Student: Which surface of the target, a lipoprotein from Acidimicrobiales, does this minibinder cover?

Tutor: It covers several strands and neighboring loops, where acidic side chains sit beside prolines and aromatic rings. All structures and outcomes here come from prediction, so real binding may differ.

Student: The target sequence is MRNRTAVVAMAVMLGGLTVACSDSEGGAKLYDRAPVPAVPDQTSAIPATGQLPDGQYWADAAEVVDGNIELTLMQAFFGPSCITALGEEDCPNDYGVQVEPSLTMLVMADSTLTATVAADSGQNYVVFGDELSTLISGGQPAGSAPDAYSYTPFPFLVTIDGGVVTELHQIWVP

The starting binder, our first reference, is QVDRRLIHYRRLEDRNGDRIFLKITLYLDRDGNVVDISVLVHRIRNPDVRDDERDDRDEIIRVRVRDLLGRVHVIDVLIPR

Folding the sequences together gives this model.
Amino acid sequence: MRNRTAVVAMAVMLGGLTVACSDSEGGAKLYDRAPVPAVPDQTSAIPATGQLPDGQYWADAAEVVDGNIELTLMQAFFGPSCITALGEEDCPNDYGVQVEPSLTMLVMADSTLTATVAADSGQNYVVFGDELSTLISGGQPAGSAPDAYSYTPFPFLVTIDGGVVTELHQIWVP
Amino acid sequence: QVDRRLIHYRRLEDRNGDRIFLKITLYLDRDGNVVDISVLVHRIRNPDVRDDERDDRDEIIRVRVRDLLGRVHVIDVLIPR
């Protein structure tokens, strides 16, 4: 039995202007194709405590609560150095992450945040609103999702600008 | 009382060749002791196996994760069919 997708997916859009902004030539629609994010050479230093400085971070995104994203900040390791840093069990395919346990926090999302989720090593899709929340909490994709798409709980590359999340792009882990 | 989290990601293959992704969260108290564990399971179906050729038996996959104190936790994960 292969089927983990026999669940009704629901995307709830509030009345008003939200979808109209997505229809402009500069706006994104749910599950539009998006490029995979570039993996940066370096990300920002993870603070020991307190408010997250503006910058770029690897993070797990676990939940959306009242417009805030629950992020667990992490370092990501690619290639042979992963085993040295994390041990073999945590480095399948020479990729792994190390999580700073004290660094889970709620960070407000920019009101216009359009995130992307990874479908495979070469393709991301645009998500926003309730769909992002549904996916990261383990729910089923909405009916507008491509038939082959299913959510994989991989880390996100997160941009903090002006104290809020302005970019959230999932990376595919080989 | 939960103070912090430690997250492990695993990629596995089941007996049908499906790709299995796990997000394992260890919930830690302030002393680093594990007080709870959760597992999110995601399966991508192997397209090379026809539906009539699939092994539909329940599968439990055993994974090992290390906490911040160096202790190893062995977790039996039931893979949803």

What happens on changing the binder's isoleucine 7 to glutamine?

Tutor: That is expected to hurt. Ile7, in the first strand, rests against target Asp60 and Thr72, but with glutamine the binder cannot be placed reliably. A flexible, polar side chain probably fits there less well than a branched hydrocarbon.

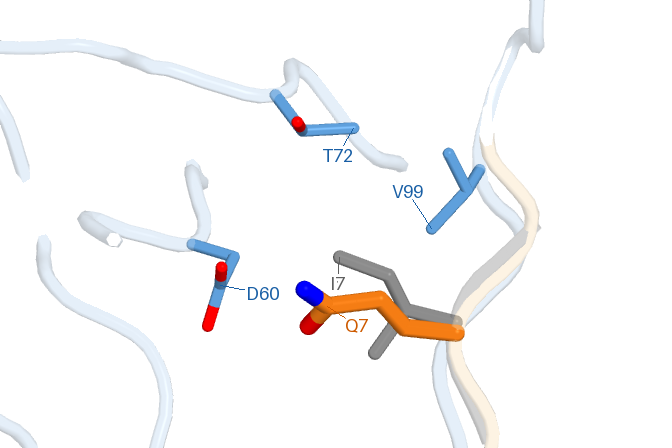
Isoleucine 7 to glutamine on the reference pose, with the old side chain gray, the new one orange, and target Asp60, Thr72 and Val99 blue. Each close-up shows one of several predicted models, with close polar atoms joined by dashes; the text counts only contacts that most of the models share.

Student: What about arginine 5 to tyrosine with arginine 10 to lysine?

Tutor: Predicted binding is reduced. In the first strand, Arg5 forms a salt bridge with target Glu70 and touches Thr104, while Arg10 pairs with target Asp90. The new pose is uncertain. Tyrosine removes a charge that lysine keeps, making position 5 the likelier cause, though the two aren't separated.

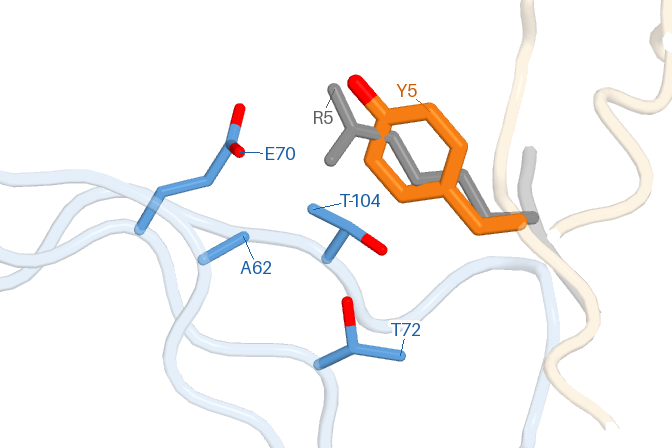
Arginine 5 to tyrosine on the reference pose, near target Glu70 and Thr104.

Student: And arginine 11 to serine with arginine 45 to tyrosine?

Tutor: This design comes out behind in the prediction. Arg11, in the first strand, lies against target Pro174 and hydrogen bonds to its backbone, whereas Arg45, in a loop, has no lasting contact. No dependable pose emerges, perhaps because serine is too short to replace arginine.

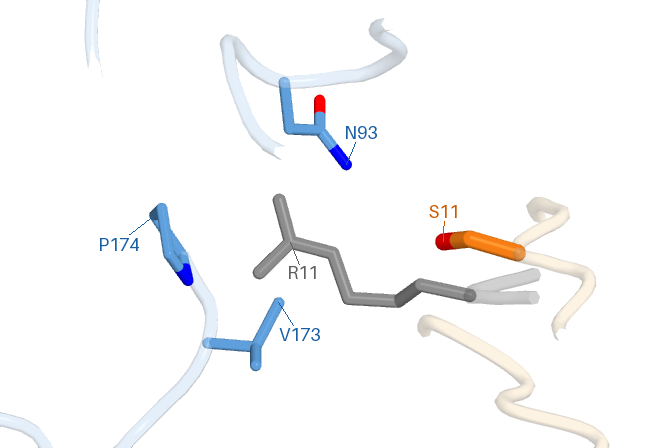
Arginine 11 to serine, near target Asn93, Val173 and Pro174.

Student: Suppose arginine 45 to tyrosine comes with aspartate 56 to threonine instead?

Tutor: Predicted binding is essentially unchanged. Neither loop position engages the target steadily, before or after. Since Tyr45 is tolerated here, losing Arg11 probably explains the previous result.

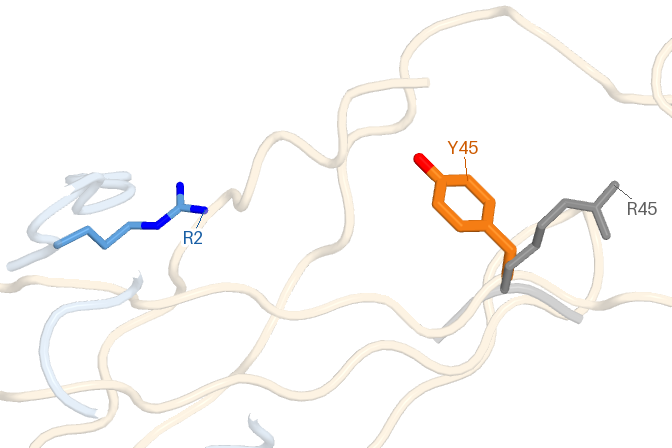
Arginine 45 to tyrosine, with target Arg2.

Student: What does arginine 54 to isoleucine do?

Tutor: It makes little predicted difference. Neither side chain at this loop position holds the target. Binder Arg11 gains a hydrogen bond to the backbone of target Val173, without evident benefit.

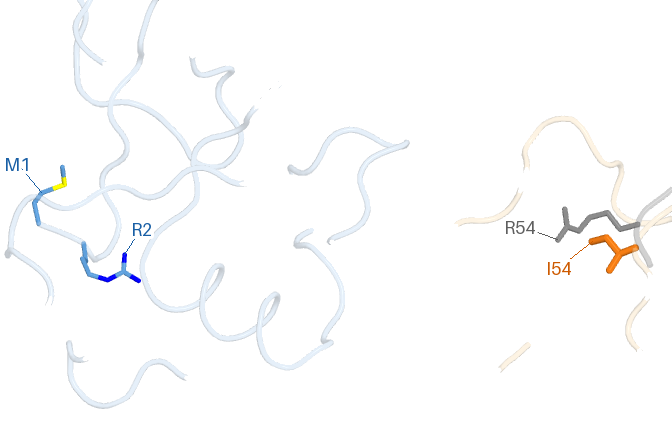
Arginine 54 to isoleucine, with target Met1 and Arg2.

Student: How about isoleucine 7 to phenylalanine?

Tutor: The design is predicted to bind more weakly. Isoleucine's fit against target Asp60 and Thr72 gives way to an uncertain placement. Being hydrophobic seems insufficient, and the ring may be too bulky.

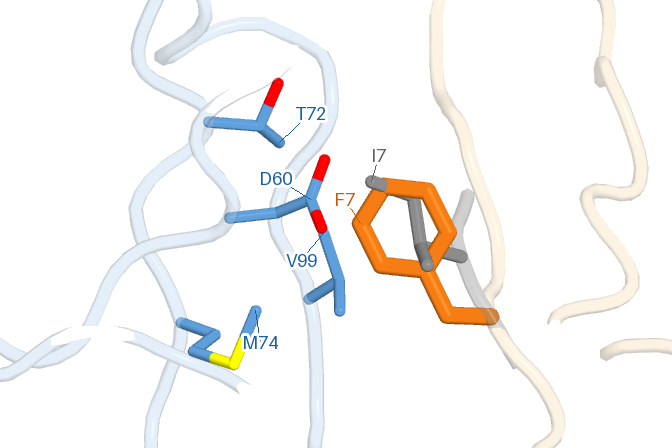
Isoleucine 7 to phenylalanine, near target Asp60, Thr72, Met74 and Val99.

Student: Next is phenylalanine 21 to valine with aspartate 56 to alanine.

Tutor: They come out about level in the prediction. In the second strand, Val21 keeps phenylalanine's contacts with target Thr152, Pro153 and Phe154 but misses Trp172, so the ring seems dispensable. Position 56 remains unengaged. As the pose shifts, binder Arg11 reaches target Val173, and binder Arg66 loses its salt bridge to Glu89.

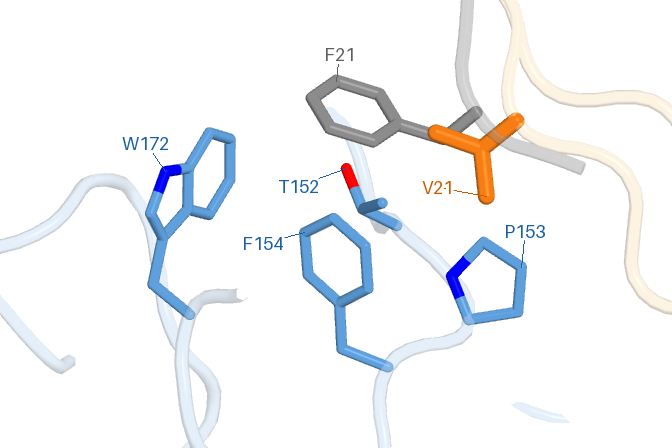
Phenylalanine 21 to valine, near target Thr152, Pro153, Phe154 and Trp172.

Student: And arginine 10 to histidine with arginine 43 to valine?

Tutor: Predicted binding stays about the same. His10 gives up the salt bridge to target Asp90, and Val43, in the third strand, loses a glancing contact with target Ser150. Apparently neither matters much, and exposed salt bridges often add little because water competes for the charges.

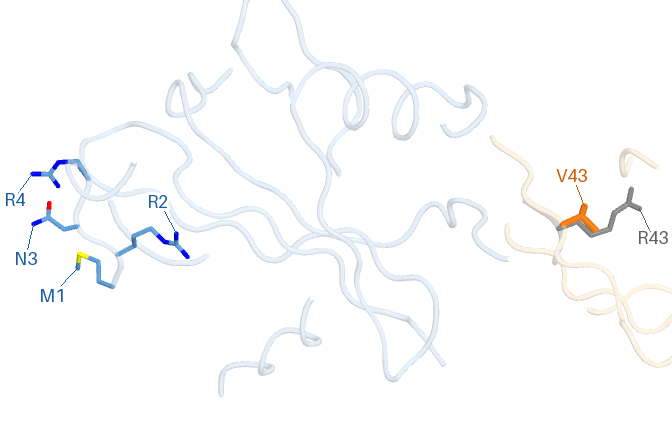
Arginine 43 to valine, with target Met1, Arg2, Asn3 and Arg4.

Student: What about tyrosine 27 to phenylalanine?

Tutor: It is expected neither to help nor to hurt. This removes a hydroxyl from a second-strand residue that has no steady target contact either way.

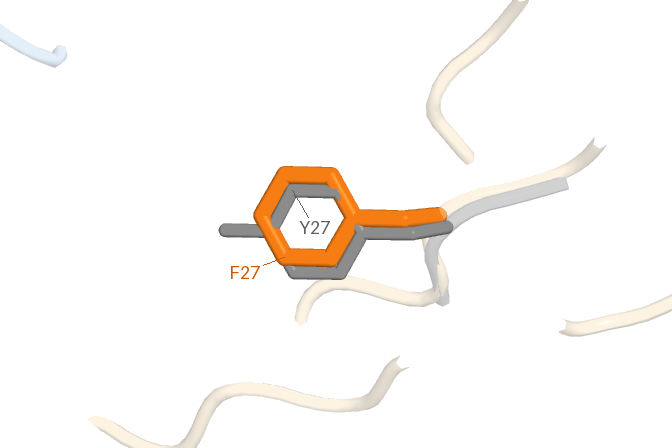
Tyrosine 27 to phenylalanine, with no target residue close enough to show.

Student: And arginine 5 to tryptophan?

Tutor: Predicted binding drops, and the pose becomes unreliable. Tryptophan cannot replace the salt bridge to target Glu70 and may crowd Thr104. Together with the tyrosine design, this suggests the site prefers a flexible, positive side chain to a ring.

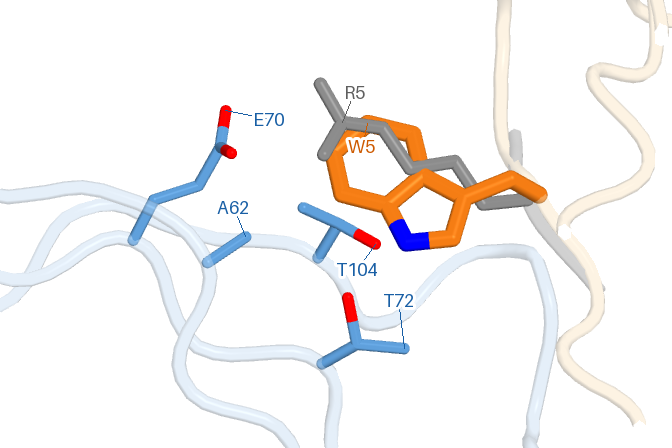
Arginine 5 to tryptophan on the reference pose, near target Glu70 and Thr104.

Student: What happens with histidine 42 to phenylalanine?

Tutor: It comes out far ahead in the prediction and becomes the reference. In the third strand, His42 touches target Tyr151 and Pro153 and hydrogen bonds to the Tyr151 backbone. Phe42 gives up that bond, keeps both neighbors and reaches Gly138. A nonpolar ring is easier to bury, which may outweigh the lost bond.

The pose also moves. Binder Arg19 pairs with target Asp120, while Arg66 loses target Glu89. Binder Arg11 trades packing against target Pro174 for Phe154 and hydrogen bonds to the Val173 backbone.

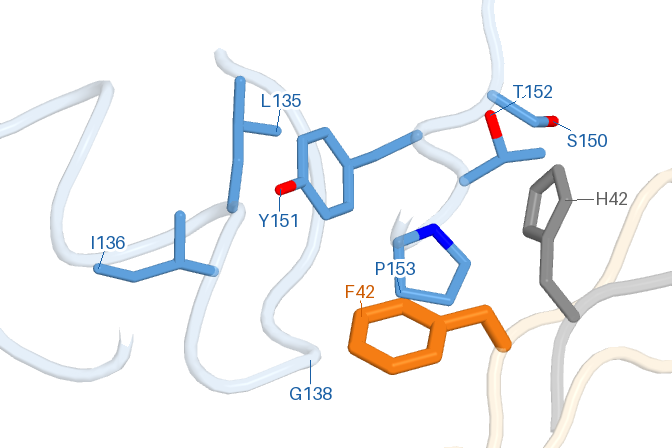
Histidine 42 to phenylalanine, near target Gly138, Tyr151 and Pro153.

Student: From there, what about tyrosine 27 to phenylalanine with leucine 68 to histidine?

Tutor: Predicted binding is improved, and both are kept in the reference. Position 27 still makes no contact, but His68, in a loop, meets target Glu100, which leucine did not hold. The binder shifts, its Arg4 forming a salt bridge with Glu100 and its Arg11 leaving target Phe154. Phe27 alone was neutral earlier, so His68 is the likelier contributor, perhaps as a polar neighbor for the glutamate.

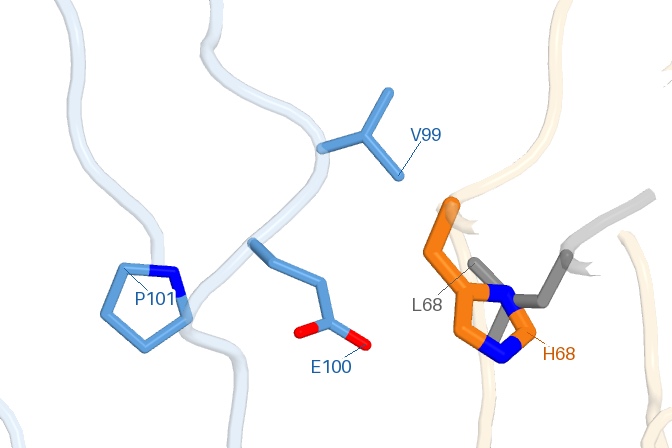
Leucine 68 to histidine, near target Val99, Glu100 and Pro101.

Student: And phenylalanine 21 to asparagine with arginine 45 to leucine?

Tutor: The prediction is about even, so the reference stays. Asn21 retains target Thr152 and Pro153 but loses Phe154, and position 45 remains free. In the shifted pose, binder Ile44 meets target Ser150. Position 21 seems to accept even a small polar residue.

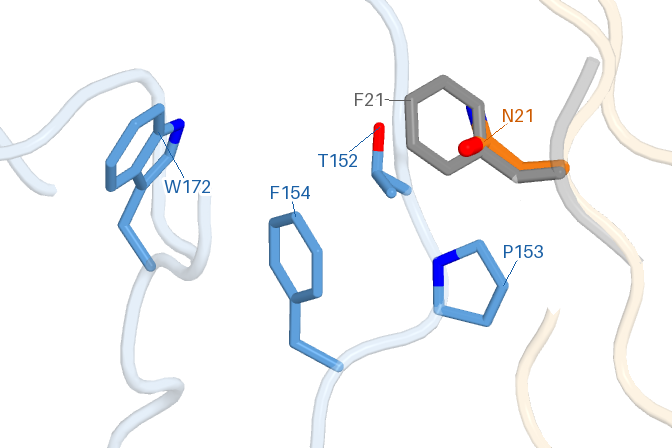
Phenylalanine 21 to asparagine, near target Thr152, Pro153, Phe154 and Trp172.

Student: What about lysine 23 to leucine with phenylalanine 42 to isoleucine?

Tutor: That is expected to hurt badly. Lys23, in the second strand, forms a salt bridge with target Asp60 and lies against Pro153, while Phe42 covers target Gly138, Tyr151 and Pro153. With both replaced, no trustworthy pose remains. Losing the charge, the flat ring or both could be responsible.

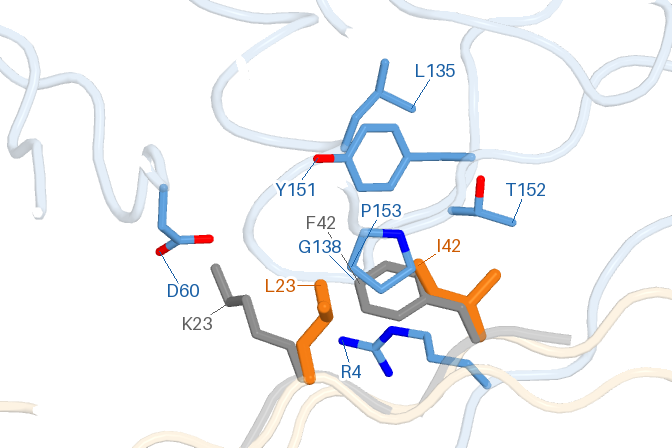
Lysine 23 to leucine and phenylalanine 42 to isoleucine on the reference pose, near target Asp60, Gly138, Tyr151 and Pro153.

Student: How does glycine 17 to aspartate fare?

Tutor: It falls far behind in the prediction. Neither residue at this second-strand position holds the target, although the pose shifts and binder Ile7 loses a contact with target Met74. The contacts hardly explain so large an effect. Glycine may permit a backbone shape that aspartate strains.

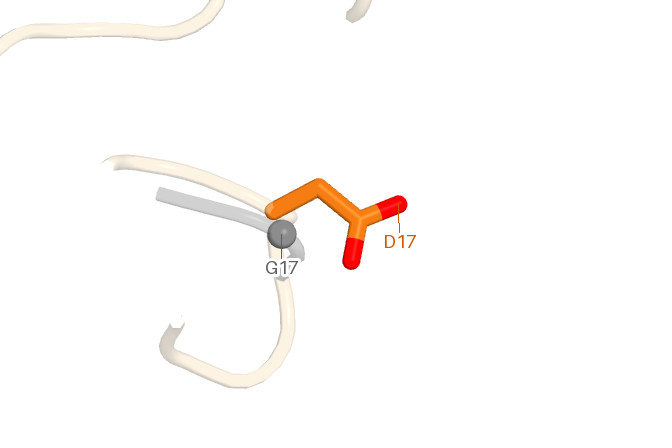
Glycine 17 to aspartate, with no target residue close enough to show.

Student: And isoleucine 7 to valine with isoleucine 44 to valine?

Tutor: This design is predicted to bind more tightly and becomes the reference. Val7 keeps target Asp60 and Thr72 but loses Met74. In the third strand, Ile44 lies against target Asp120 and Thr152, whereas Val44 only grazes Ser150 and Thr152. The pose shifts, and binder His68 leaves target Glu100 while Arg5 loses a backbone hydrogen bond to Ser102. These losses don't explain the gain. Smaller side chains may let the binder settle better, but neither substitution can be credited alone.

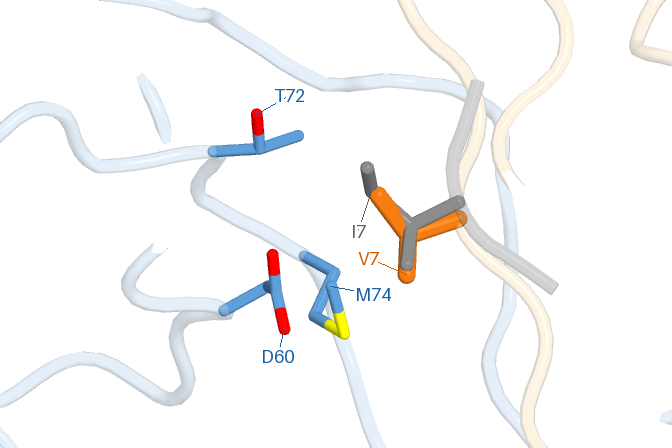
Isoleucine 7 to valine, near target Asp60, Thr72 and Met74.

Student: Which design is best overall?

Tutor: That last one, which carries Val7, Phe27, Phe42, Val44 and His68. It comes out far ahead of the start in the prediction, with a confidently modelled interface.

Its sequence is QVDRRLVHYRRLEDRNGDRIFLKITLFLDRDGNVVDISVLVFRVRNPDVRDDERDDRDEIIRVRVRDHLGRVHVIDVLIPR

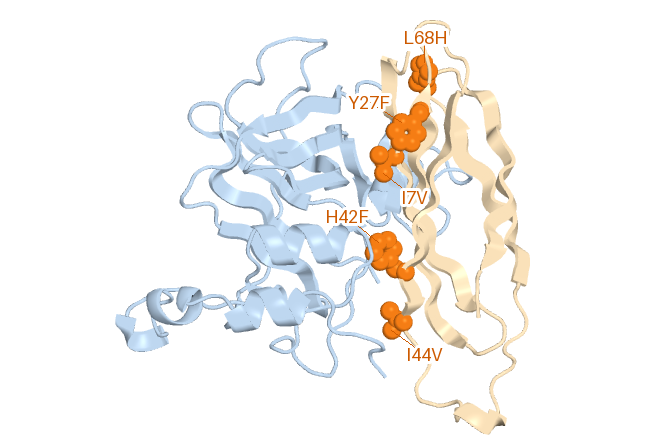
The final complex, with the target pale blue, the binder pale orange, and side chains differing from the start as orange spheres.

Student: So what does this target want from a binder?

Tutor: The predictions favor a nonpolar ring at binder position 42, against target Gly138, Tyr151 and Pro153, and a compact, branched hydrophobic residue at 7, against target Asp60 and Thr72. They favor Arg5 beside target Glu70, and probably Arg11 reaching target Pro174 and Lys23 pairing with target Asp60. Binder Tyr9, never varied, hydrogen bonds to Asp60 and nestles among target Met74, Tyr95, Val97, Pro153, Phe154 and Pro155, so it looks worth keeping.

Valine at 44 and histidine at 68 may help, while binder positions 10, 21, 27, 43, 45, 54 and 56 appear tolerant. The predictions argue against aromatic rings at 5, glutamine or phenylalanine at 7, replacing Lys23 and Phe42 together with aliphatic residues, and aspartate in place of Gly17.